User: How can a small helical binder fit a loop-rich surface where aromatic rings lie among charged side chains and exposed backbone? The target is a histone deacetylase superfamily protein from Thermotogales.

Target: MKIVYDPAHVSHYPTKEIDKGRFIENPEKPERINQIKDALIMKGFDNFVPPSKFPINYIYLVHDEEYVSWLKAKCESLSEDEEYITEVFGYDKCFDTGTPIKRNTFEVAKRAVDAALTAARLIDSNNVVYALIRPPGHHATRGYCGGYCYFNNAAICAMYFLKRGAERVAILDLDFHHGNGTQEIFYDTDMVYYISIHGDPKYFYPWITGRESEVGEGPGEGFNLNLPLPPKADWSEYSAALAYAVNEIRDYYPDVLIVSLGFDTHKDDPVGDFLLTDQDYSKMAKQLSKLKIPMLVIQEGGYNPQANAASAVNFFSALE

Starting binder: DEELEAFQQIVFEKMKEFIEQNNLTPKQHFIMMVQLIKGGFLTPDQANELYEVYKKHVAERAQ

In silico complex, binder last:
């Protein structure tokens, strides 16, 4: 299995966020994927590939030009050590106070996109490729950053596949949080089927999107599927939702499956609220392997580095 | 603190009036609610109630 990893991700180091009106430490840290890398190496996953550089045009397939320009200009306006948190009710193209911007943010977000696209390019008829990247992407909309996300890595890869002749792309979002950005980007098309299993937005971020009633619109009606689960859902509830999702993917018959994979569904994750154990990721991967389709796995959330590492080893060991 | 709860209740009542008096797009409503919760101006429960107000207003506007 090829793993795309860029060691330069460590230069992306958000320190703070505002959550419910209080400054707290930002949990999106380098260690959350570096421990995954180290644990996979120890288990014999040693086929690491550095990212290639891709034209900015791939980002424009998903993101508004005004947004990309705003993010670049905001980064350039900051001093070297300044960490900018968006103002509530301001004109910034950021929808939350949890997504700080630094002078290097545009560069590190672009490098994450390049790594995701490198992984997409390595997909062939029957392989699995892992984009082990940060920052994550599934909250970034066409025009707004948020949820620790600046560019939507998975959505950009879906557009890459469509541009290269794929007729149908499925995105299965297994992060604890609803991927509001990915949903928005593909809400009006049947060429990308977005399916998400997540914490019920009645209780959990992003609170406003992720309900079962959100089914797509126009040509996209019936090609957006939200499977919210209650607080403290364990493998029993999760596996029922996953079985449903797997059947939907099989019936859709995609040319490629993109998995937005977050380990914040683990019982020991400080941000999520599900009760999945290390071994449940082995079960999860076994269900996905039955689909027998090319699979691009893109790293999203997961904020306990040790739980991330154990979960990733179990998931990828079970994929064959 | 109890003073924060009282302030949040004031914000809730003002936002209810704002939603009922304006034609927010779904994106505008999303950004506003997420920013208000993250900033500490509303609770998630209050935002859920405002979402019901928003849906009702949109439905009435479409008639």
């Amino acid at each position: 299995m090829k793993i795309v990893y860029d060691p330069a991700h460590v230069s992306h180091y958000p320190t703070k966020e505002i959550d419910k009106g209080r400054f707290i430490e930002n949990p999106e840290k380098p260690e959350r994927i570096n421990q995954i890398k180290d644990a996979l190496i120890m288990k014999g996953f040693d086929n690491f590939v550095p990212p290639s550089k891709f034209p900015i045009n791939y980002i424009y397939l998903v993101h508004d030009e005004e947004y990309v320009s705003w993010l670049k200009a905001k980064c350039e306006s900051l001093s070297e050590d300044e960490e900018y948190i968006t103002e509530v009710f301001g004109y910034d193209k950021c929808f939350d106070t949890g997504t700080p911007i630094k002078r290097n943010t545009f560069e590190v977000a672009k490098r994450a996109v390049d790594a995701a696209l490198t992984a997409a390019r390595l997909i062939d008829s029957n392989n699995v490729v892992y984009a082990l990247i940060r920052p994550p992407g599934h909250h970034a909309t066409r025009g707004y950053c948020g949820g620790y996300c600046y560019f939507n890595n998975a959505a950009i890869c879906a557009m890459y596949f469509l541009k290269r002749g794929a007729e149908r792309v499925a995105i299965l979002d297994l992060d604890f949080h609803h991927g509001n950005g990915t949903q928005e980007i593909f809400y009006d098309t049947d060429m990308v089927y977005y399916i998400s299993i997540h914490g019920d937005p009645k209780y959990f971020y992003p609170w406003i999107t992720g309900r079962e009633s959100e089914v797509g619109e126009g040509p996209g009606e019936g090609f957006n599927l939200n499977l919210p689960l209650p607080p403290k859902a364990d493998w029993s509830e999760y596996s029922a939702a996953l079985a449903y999702a797997v059947n939907e993917i099989r019936d859709y018959y995609p040319d490629v499956l993109i998995v937005s994979l977050g380990f914040d569904t683990h019982k020991d994750d400080p941000v999520g609220d599900f009760l999945l154990t290390d071994q449940d990721y082995s079960k999860m991967a076994k269900q996905l392997s039955k689909l027998k389709i090319p699979m691009l796995v893109i790293q999203e959330g997961g904020y306990n580095p040790q739980a991330n590492a154990a979960s990733a080893v179990n998931f990828f060991s079970a994929l064959e | 603190d109890e003073e924060l709860e009282a302030f949040q209740q004031i914000v809730f009542e003002k936002m209810k009036e704002f939603i009922e008096q304006n034609n927010l797009t779904p994106k505008q409503h999303f950004i506003m609610m997420v920013q208000l919760i993250k900033g500490g101006f509303l609770t998630p429960d209050q935002a859920n109630e405002l979402y019901e107000v928003y849906k009702k207003h949109v439905a009435e506007r479409a008639q």

Model: It has to cover nonpolar surface while compensating polar groups for the water they lose. All structures and outcomes here are computed, with predicted complexes scored at their interface, and none is measured. Each trial makes replacements in the template, the best binder so far.

User: What does arginine in place of Gln35 do? This glutamine, in helix 2, touches target Phe95 and hydrogen-bonds to the target backbone at Phe89 and Cys94.

Model: Predicted binding is improved, and Arg35 enters the template. It lies against target Val88 and Phe95, bonds to the backbone of Gly90, Asp92 and Cys94, and forms a salt bridge with Asp92. Its reach and multiple hydrogen-bond donors probably suit this loop. Binder Phe41 also gains contact with target Phe89, while binder Lys38 loses target Asp96.

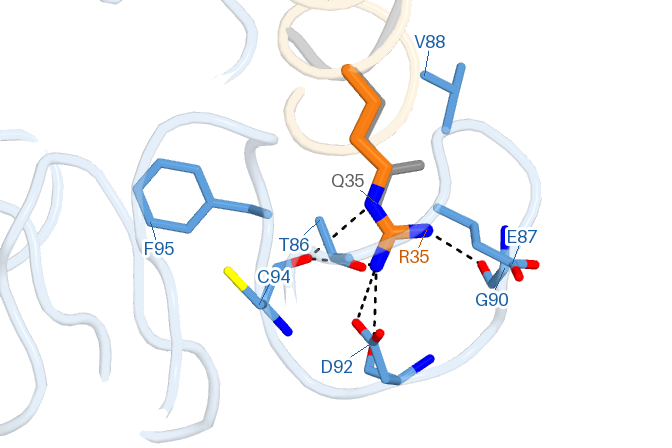
Arginine (orange) in place of Gln35 (gray), with target residues including Gly90, Asp92 and Cys94 in blue. Throughout, dashed lines are the polar contacts of just the one model drawn; a bond that most other predictions lack is treated as absent in the text.

User: And isoleucine in place of Val34, with histidine in place of Asn48? Val34 touches target Phe95; Asn48, in helix 3, hydrogen-bonds to target Arg211 and the Lys202 backbone.

Model: The pair ranks about level, so the template stays. Ile34 adds target Asp96, Pro206, Trp207 and Ile208, while His48 keeps only the Arg211 bond. The extra packing brings no evident net gain.

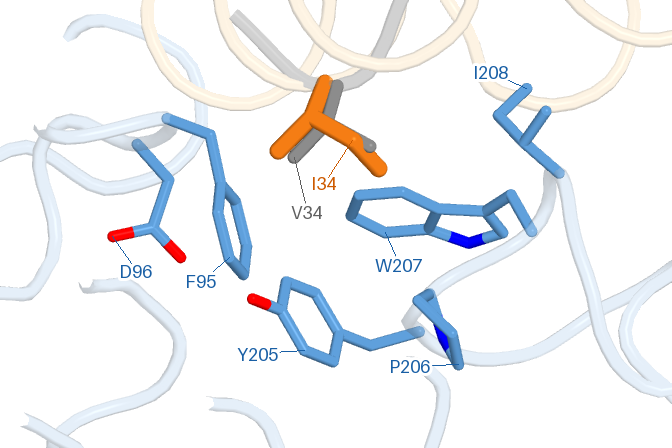
Isoleucine in place of Val34, near target Phe95, Trp207 and Ile208.

User: What about histidine in place of Asn48 alone?

Model: Predicted binding is essentially unchanged. Histidine again holds target Arg211 and loses the Lys202 backbone, suggesting that bond is dispensable here.

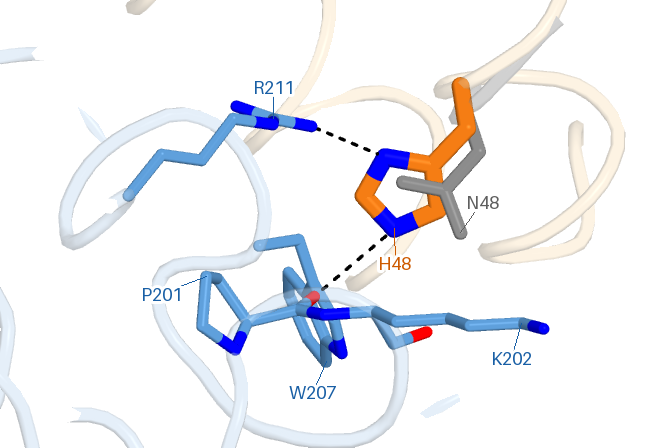
Histidine in place of Asn48, beside target Lys202 and Arg211.

User: Suppose that replacement comes with alanine in place of Pro26, a helix 2 residue without lasting target contact.

Model: The score again shows no real difference. Ala26 likewise finds no stable partner, and His48 bonds to target Arg211. Neither is carried forward from this trial.

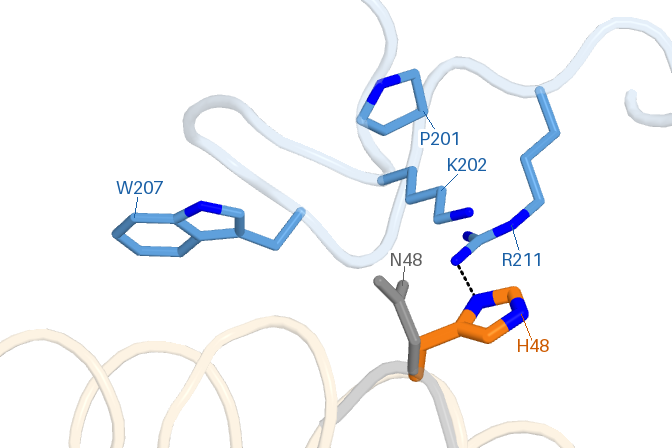
Histidine in place of Asn48, with target Pro201, Lys202, Trp207 and Arg211.

User: What about valine in place of Ile31, which rests on target Phe95 and Tyr144, plus glutamine in place of the loop-binding Arg35?

Model: This design ranks far lower. Val31 keeps both partners, but Gln35 lacks the salt bridge and the backbone bonds to target Gly90 and Asp92, and binder Phe41 leaves target Phe89. That points toward position 35, though the trial does not isolate it.

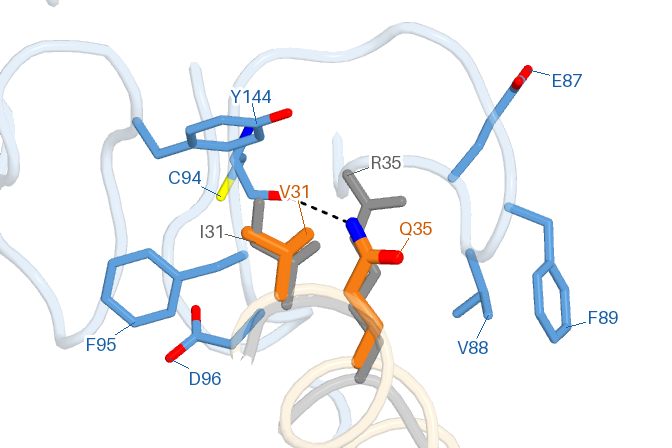
Glutamine in place of Arg35 and valine in place of Ile31, near target Cys94, Phe95 and Tyr144.

User: At the same positions, how do tryptophan in place of Ile31 and aspartate in place of Arg35 fare?

Model: They are far inferior by the score. The binder cannot be placed reliably, so contacts offer no explanation. Tryptophan might crowd the site, and aspartate might repel target Asp92.

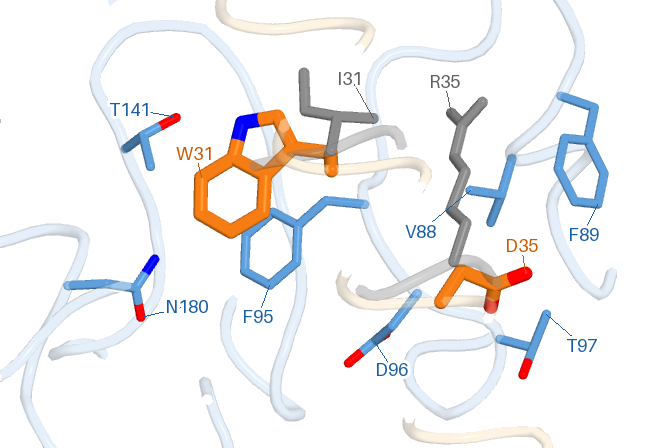
Aspartate in place of Arg35 and tryptophan in place of Ile31, with target Phe89, Phe95 and Asp96.

User: And glutamine in place of Arg35, with proline in place of Ile37, which leans on target Trp207?

Model: Predicted binding is greatly reduced, and the binder's position is uncertain. Proline lacks the backbone hydrogen that helices use, so it may distort helix 2 on top of the loss of arginine.

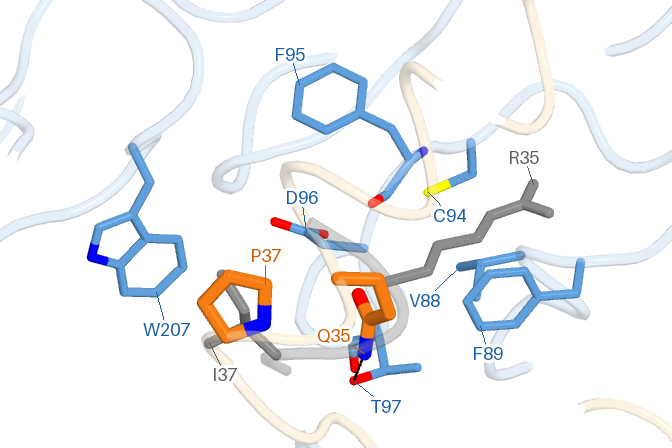
Glutamine in place of Arg35 and proline in place of Ile37, with target Phe95 and Trp207.

User: Binder Gly39, in helix 2, only grazes target Lys20, Gly21, Val88 and Thr97. What happens with glutamate in its place?

Model: The design falls far below the template in rank. Glu39 meets target Ile18 and Val88 and makes a backbone hydrogen bond with Gly21. Putting a charge against nonpolar groups in a tight space plausibly costs more than these contacts return.

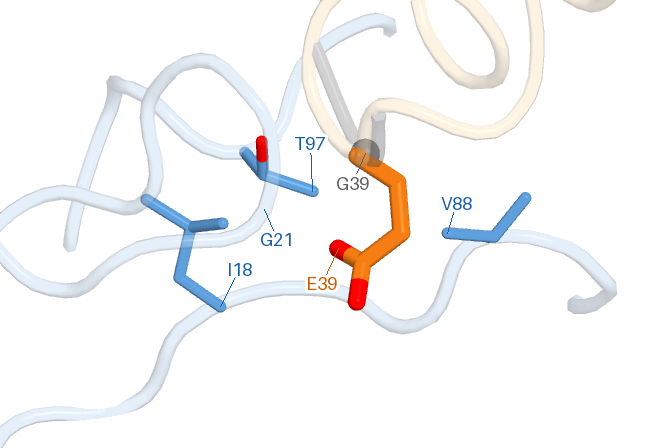
Glutamate in place of Gly39, among target Ile18, Gly21, Val88 and Thr97.

User: Consider phenylalanine in place of His29, valine in place of Ile31 and histidine in place of Asn48. His29, in helix 2, just brushes target Ile208.

Model: The combination ranks higher, and all three join the template. Phe29 settles on target Ile208, and Val31 retains Phe95 and Tyr144. His48 now bonds to target Arg211 and the Pro201 and Lys202 backbone, and rests against Lys202 and Trp207. Better cover of Ile208 may help, as may the histidine's new fit, but histidine alone is neutral and the credit cannot be assigned.

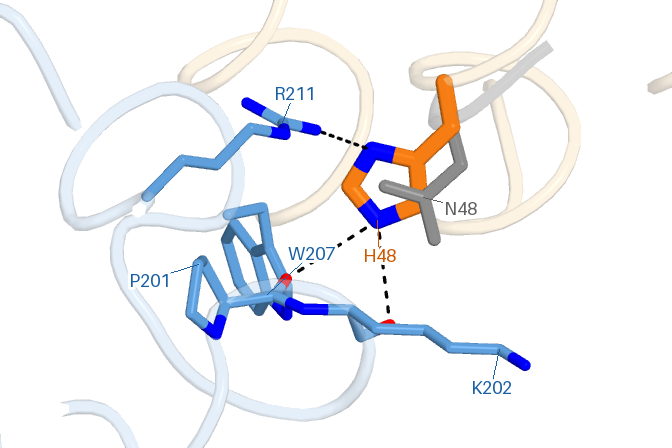
Histidine in place of Asn48, alongside target Pro201, Lys202, Trp207 and Arg211.

User: What about arginine in place of Leu36 and serine in place of Tyr51? Leu36 contacts target Val88 and Phe89, and Tyr51, in helix 3, lies against target Arg211.

Model: Predicted binding is improved, so the template takes both. Arg36 keeps target Phe89, while Ser51 scarcely reaches target Ile208 and Arg211. These sparser contacts do not explain the gain.

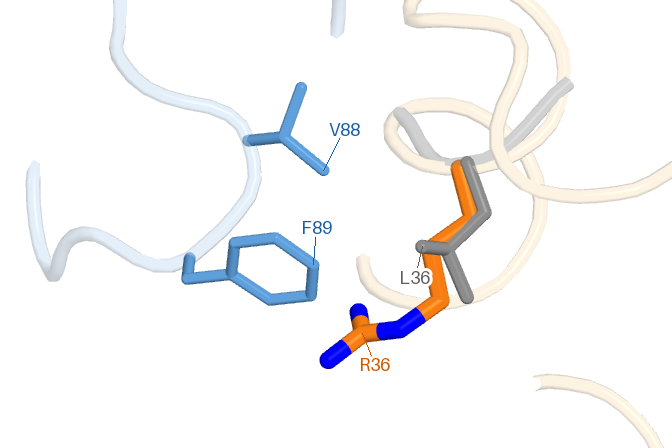
Arginine in place of Leu36, beside target Val88 and Phe89.

User: How about leucine in place of Phe30, tyrosine in place of Arg35 and alanine in place of Gly39? Phe30 nestles among target Phe95, Asn180, Pro206, Ile208 and Thr209. Arg35 still bonds to the loop backbone, now without its salt bridge, and Gly39 makes only glancing contacts.

Model: This set is far inferior by the score and yields no dependable arrangement. Leucine may underfill its site while tyrosine and alanine crowd theirs, but the effects cannot be separated.

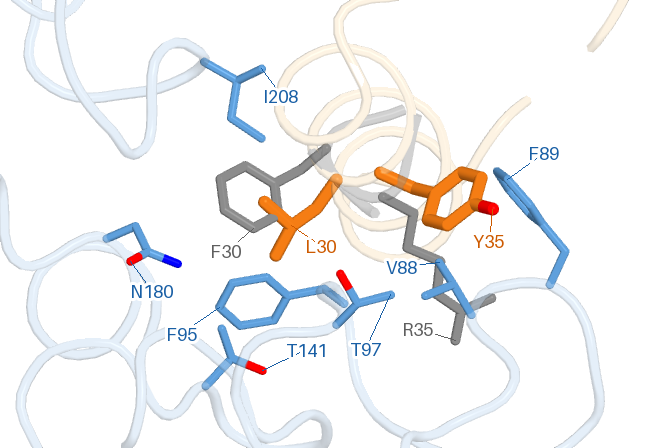
Tyrosine in place of Arg35 and leucine in place of Phe30, with target Phe95, Asn180 and Ile208.

User: And glutamine in place of Arg35, with methionine in place of Lys55? That helix 3 lysine sits near the like charge of target Arg211.

Model: Predicted binding is reduced. Met55 makes no persistent contact, and Gln35 loses the bonds to target Gly90 and Asp92, although binder Lys38 gains one to target Thr97. Any relief from repulsion seems too small to offset losing arginine.

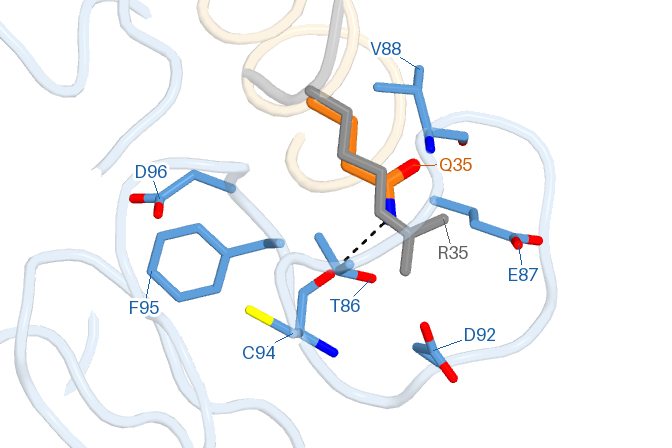
Glutamine in place of Arg35, near target Asp92, Cys94 and Phe95.

User: What does lysine in place of Phe41 do? This binder loop residue covers target Val88 and Phe89.

Model: It ranks much lower. Lys41 holds no stable contact, and binder Lys38 loses target Tyr205. The ring probably supplies nonpolar cover that a flexible, charged chain cannot.

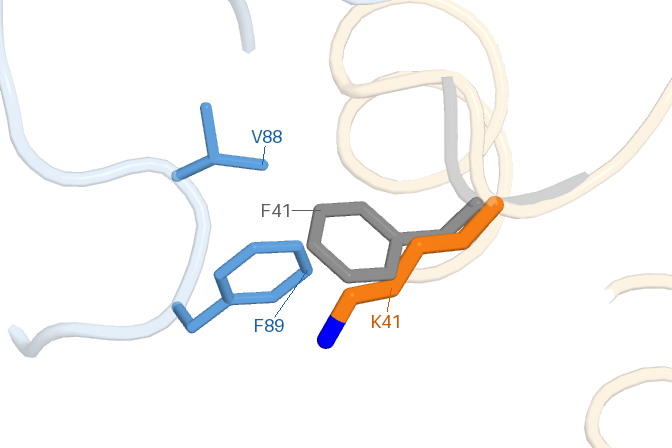
Lysine in place of Phe41, with target Val88 and Phe89.

User: Take glutamate in place of Met33, valine in place of Ala47 and leucine in place of Ser51. Met33 rests on target Ile208, which the other two skim from helix 3; Ser51 also skims target Arg211.

Model: Predicted binding is sharply reduced. Glu33 still meets target Ile208, while Val47 only brushes it and Leu51 brushes target Arg211. A carboxylate against isoleucine is a plausible cause, though the other replacements may contribute.

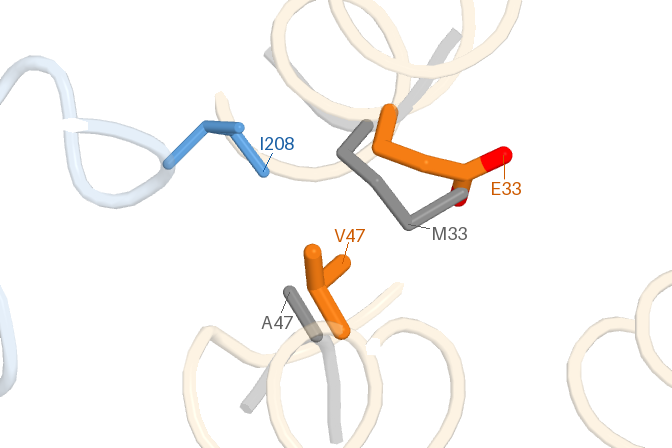
Glutamate in place of Met33 and valine in place of Ala47, around target Ile208.

User: What about arginine in place of Phe30, the ring lying between target Phe95, Pro206 and their neighbours?

Model: By the score it is far inferior. Arg30 forms a salt bridge with target Glu184 but keeps only Ile208 of the ring's partners, and binder Lys38 loses target Tyr205 and Trp207. The charge pair apparently cannot repay the lost packing.

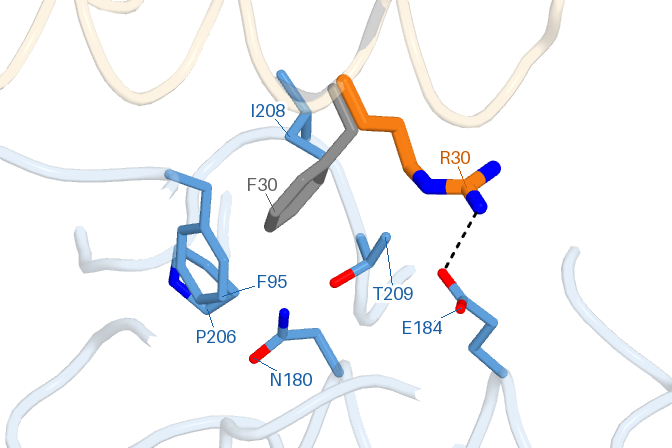
Arginine in place of Phe30, near target Phe95, Glu184 and Ile208.

User: Which design is best overall?

Model: The template carrying Phe29, Val31, Arg35, Arg36, His48 and Ser51. It ranks far higher than the start, and its interface is predicted with confidence.

Final binder: DEELEAFQQIVFEKMKEFIEQNNLTPKQFFVMMVRRIKGGFLTPDQAHELSEVYKKHVAERAQ

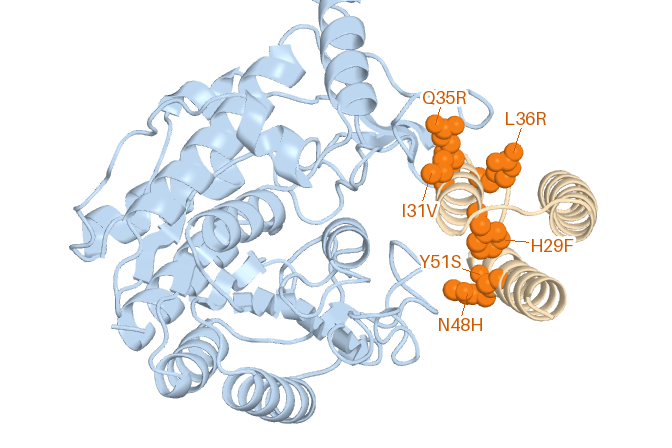
The final complex, with the target pale blue, the binder pale orange and the changed side chains as orange spheres.

User: So what does this target want from a binder?

Model: The predictions favor an interface carried by helix 2, with arginine at 35 bonding to the backbone of target Gly90, Asp92 and Cys94. They favor aromatic rings at 30, between target Phe95 and Ile208, and at loop position 41, over target Val88 and Phe89. Nonpolar side chains at binder positions 29, 31, 33, 34 and 37 cover target Phe95, Tyr144, Trp207 and Ile208, and a hydrogen-bonding residue at 48 reaches target Arg211. Binder Lys27 pairs with target Glu184, and binder Lys38 with target Glu17 and Asp19, though no trial tests either lysine.

The predictions disfavor giving up Arg35, or placing arginine at 30, glutamate at 39 or lysine at 41. On the weaker evidence of combined replacements, they also argue against an acid at 33 and proline at 37.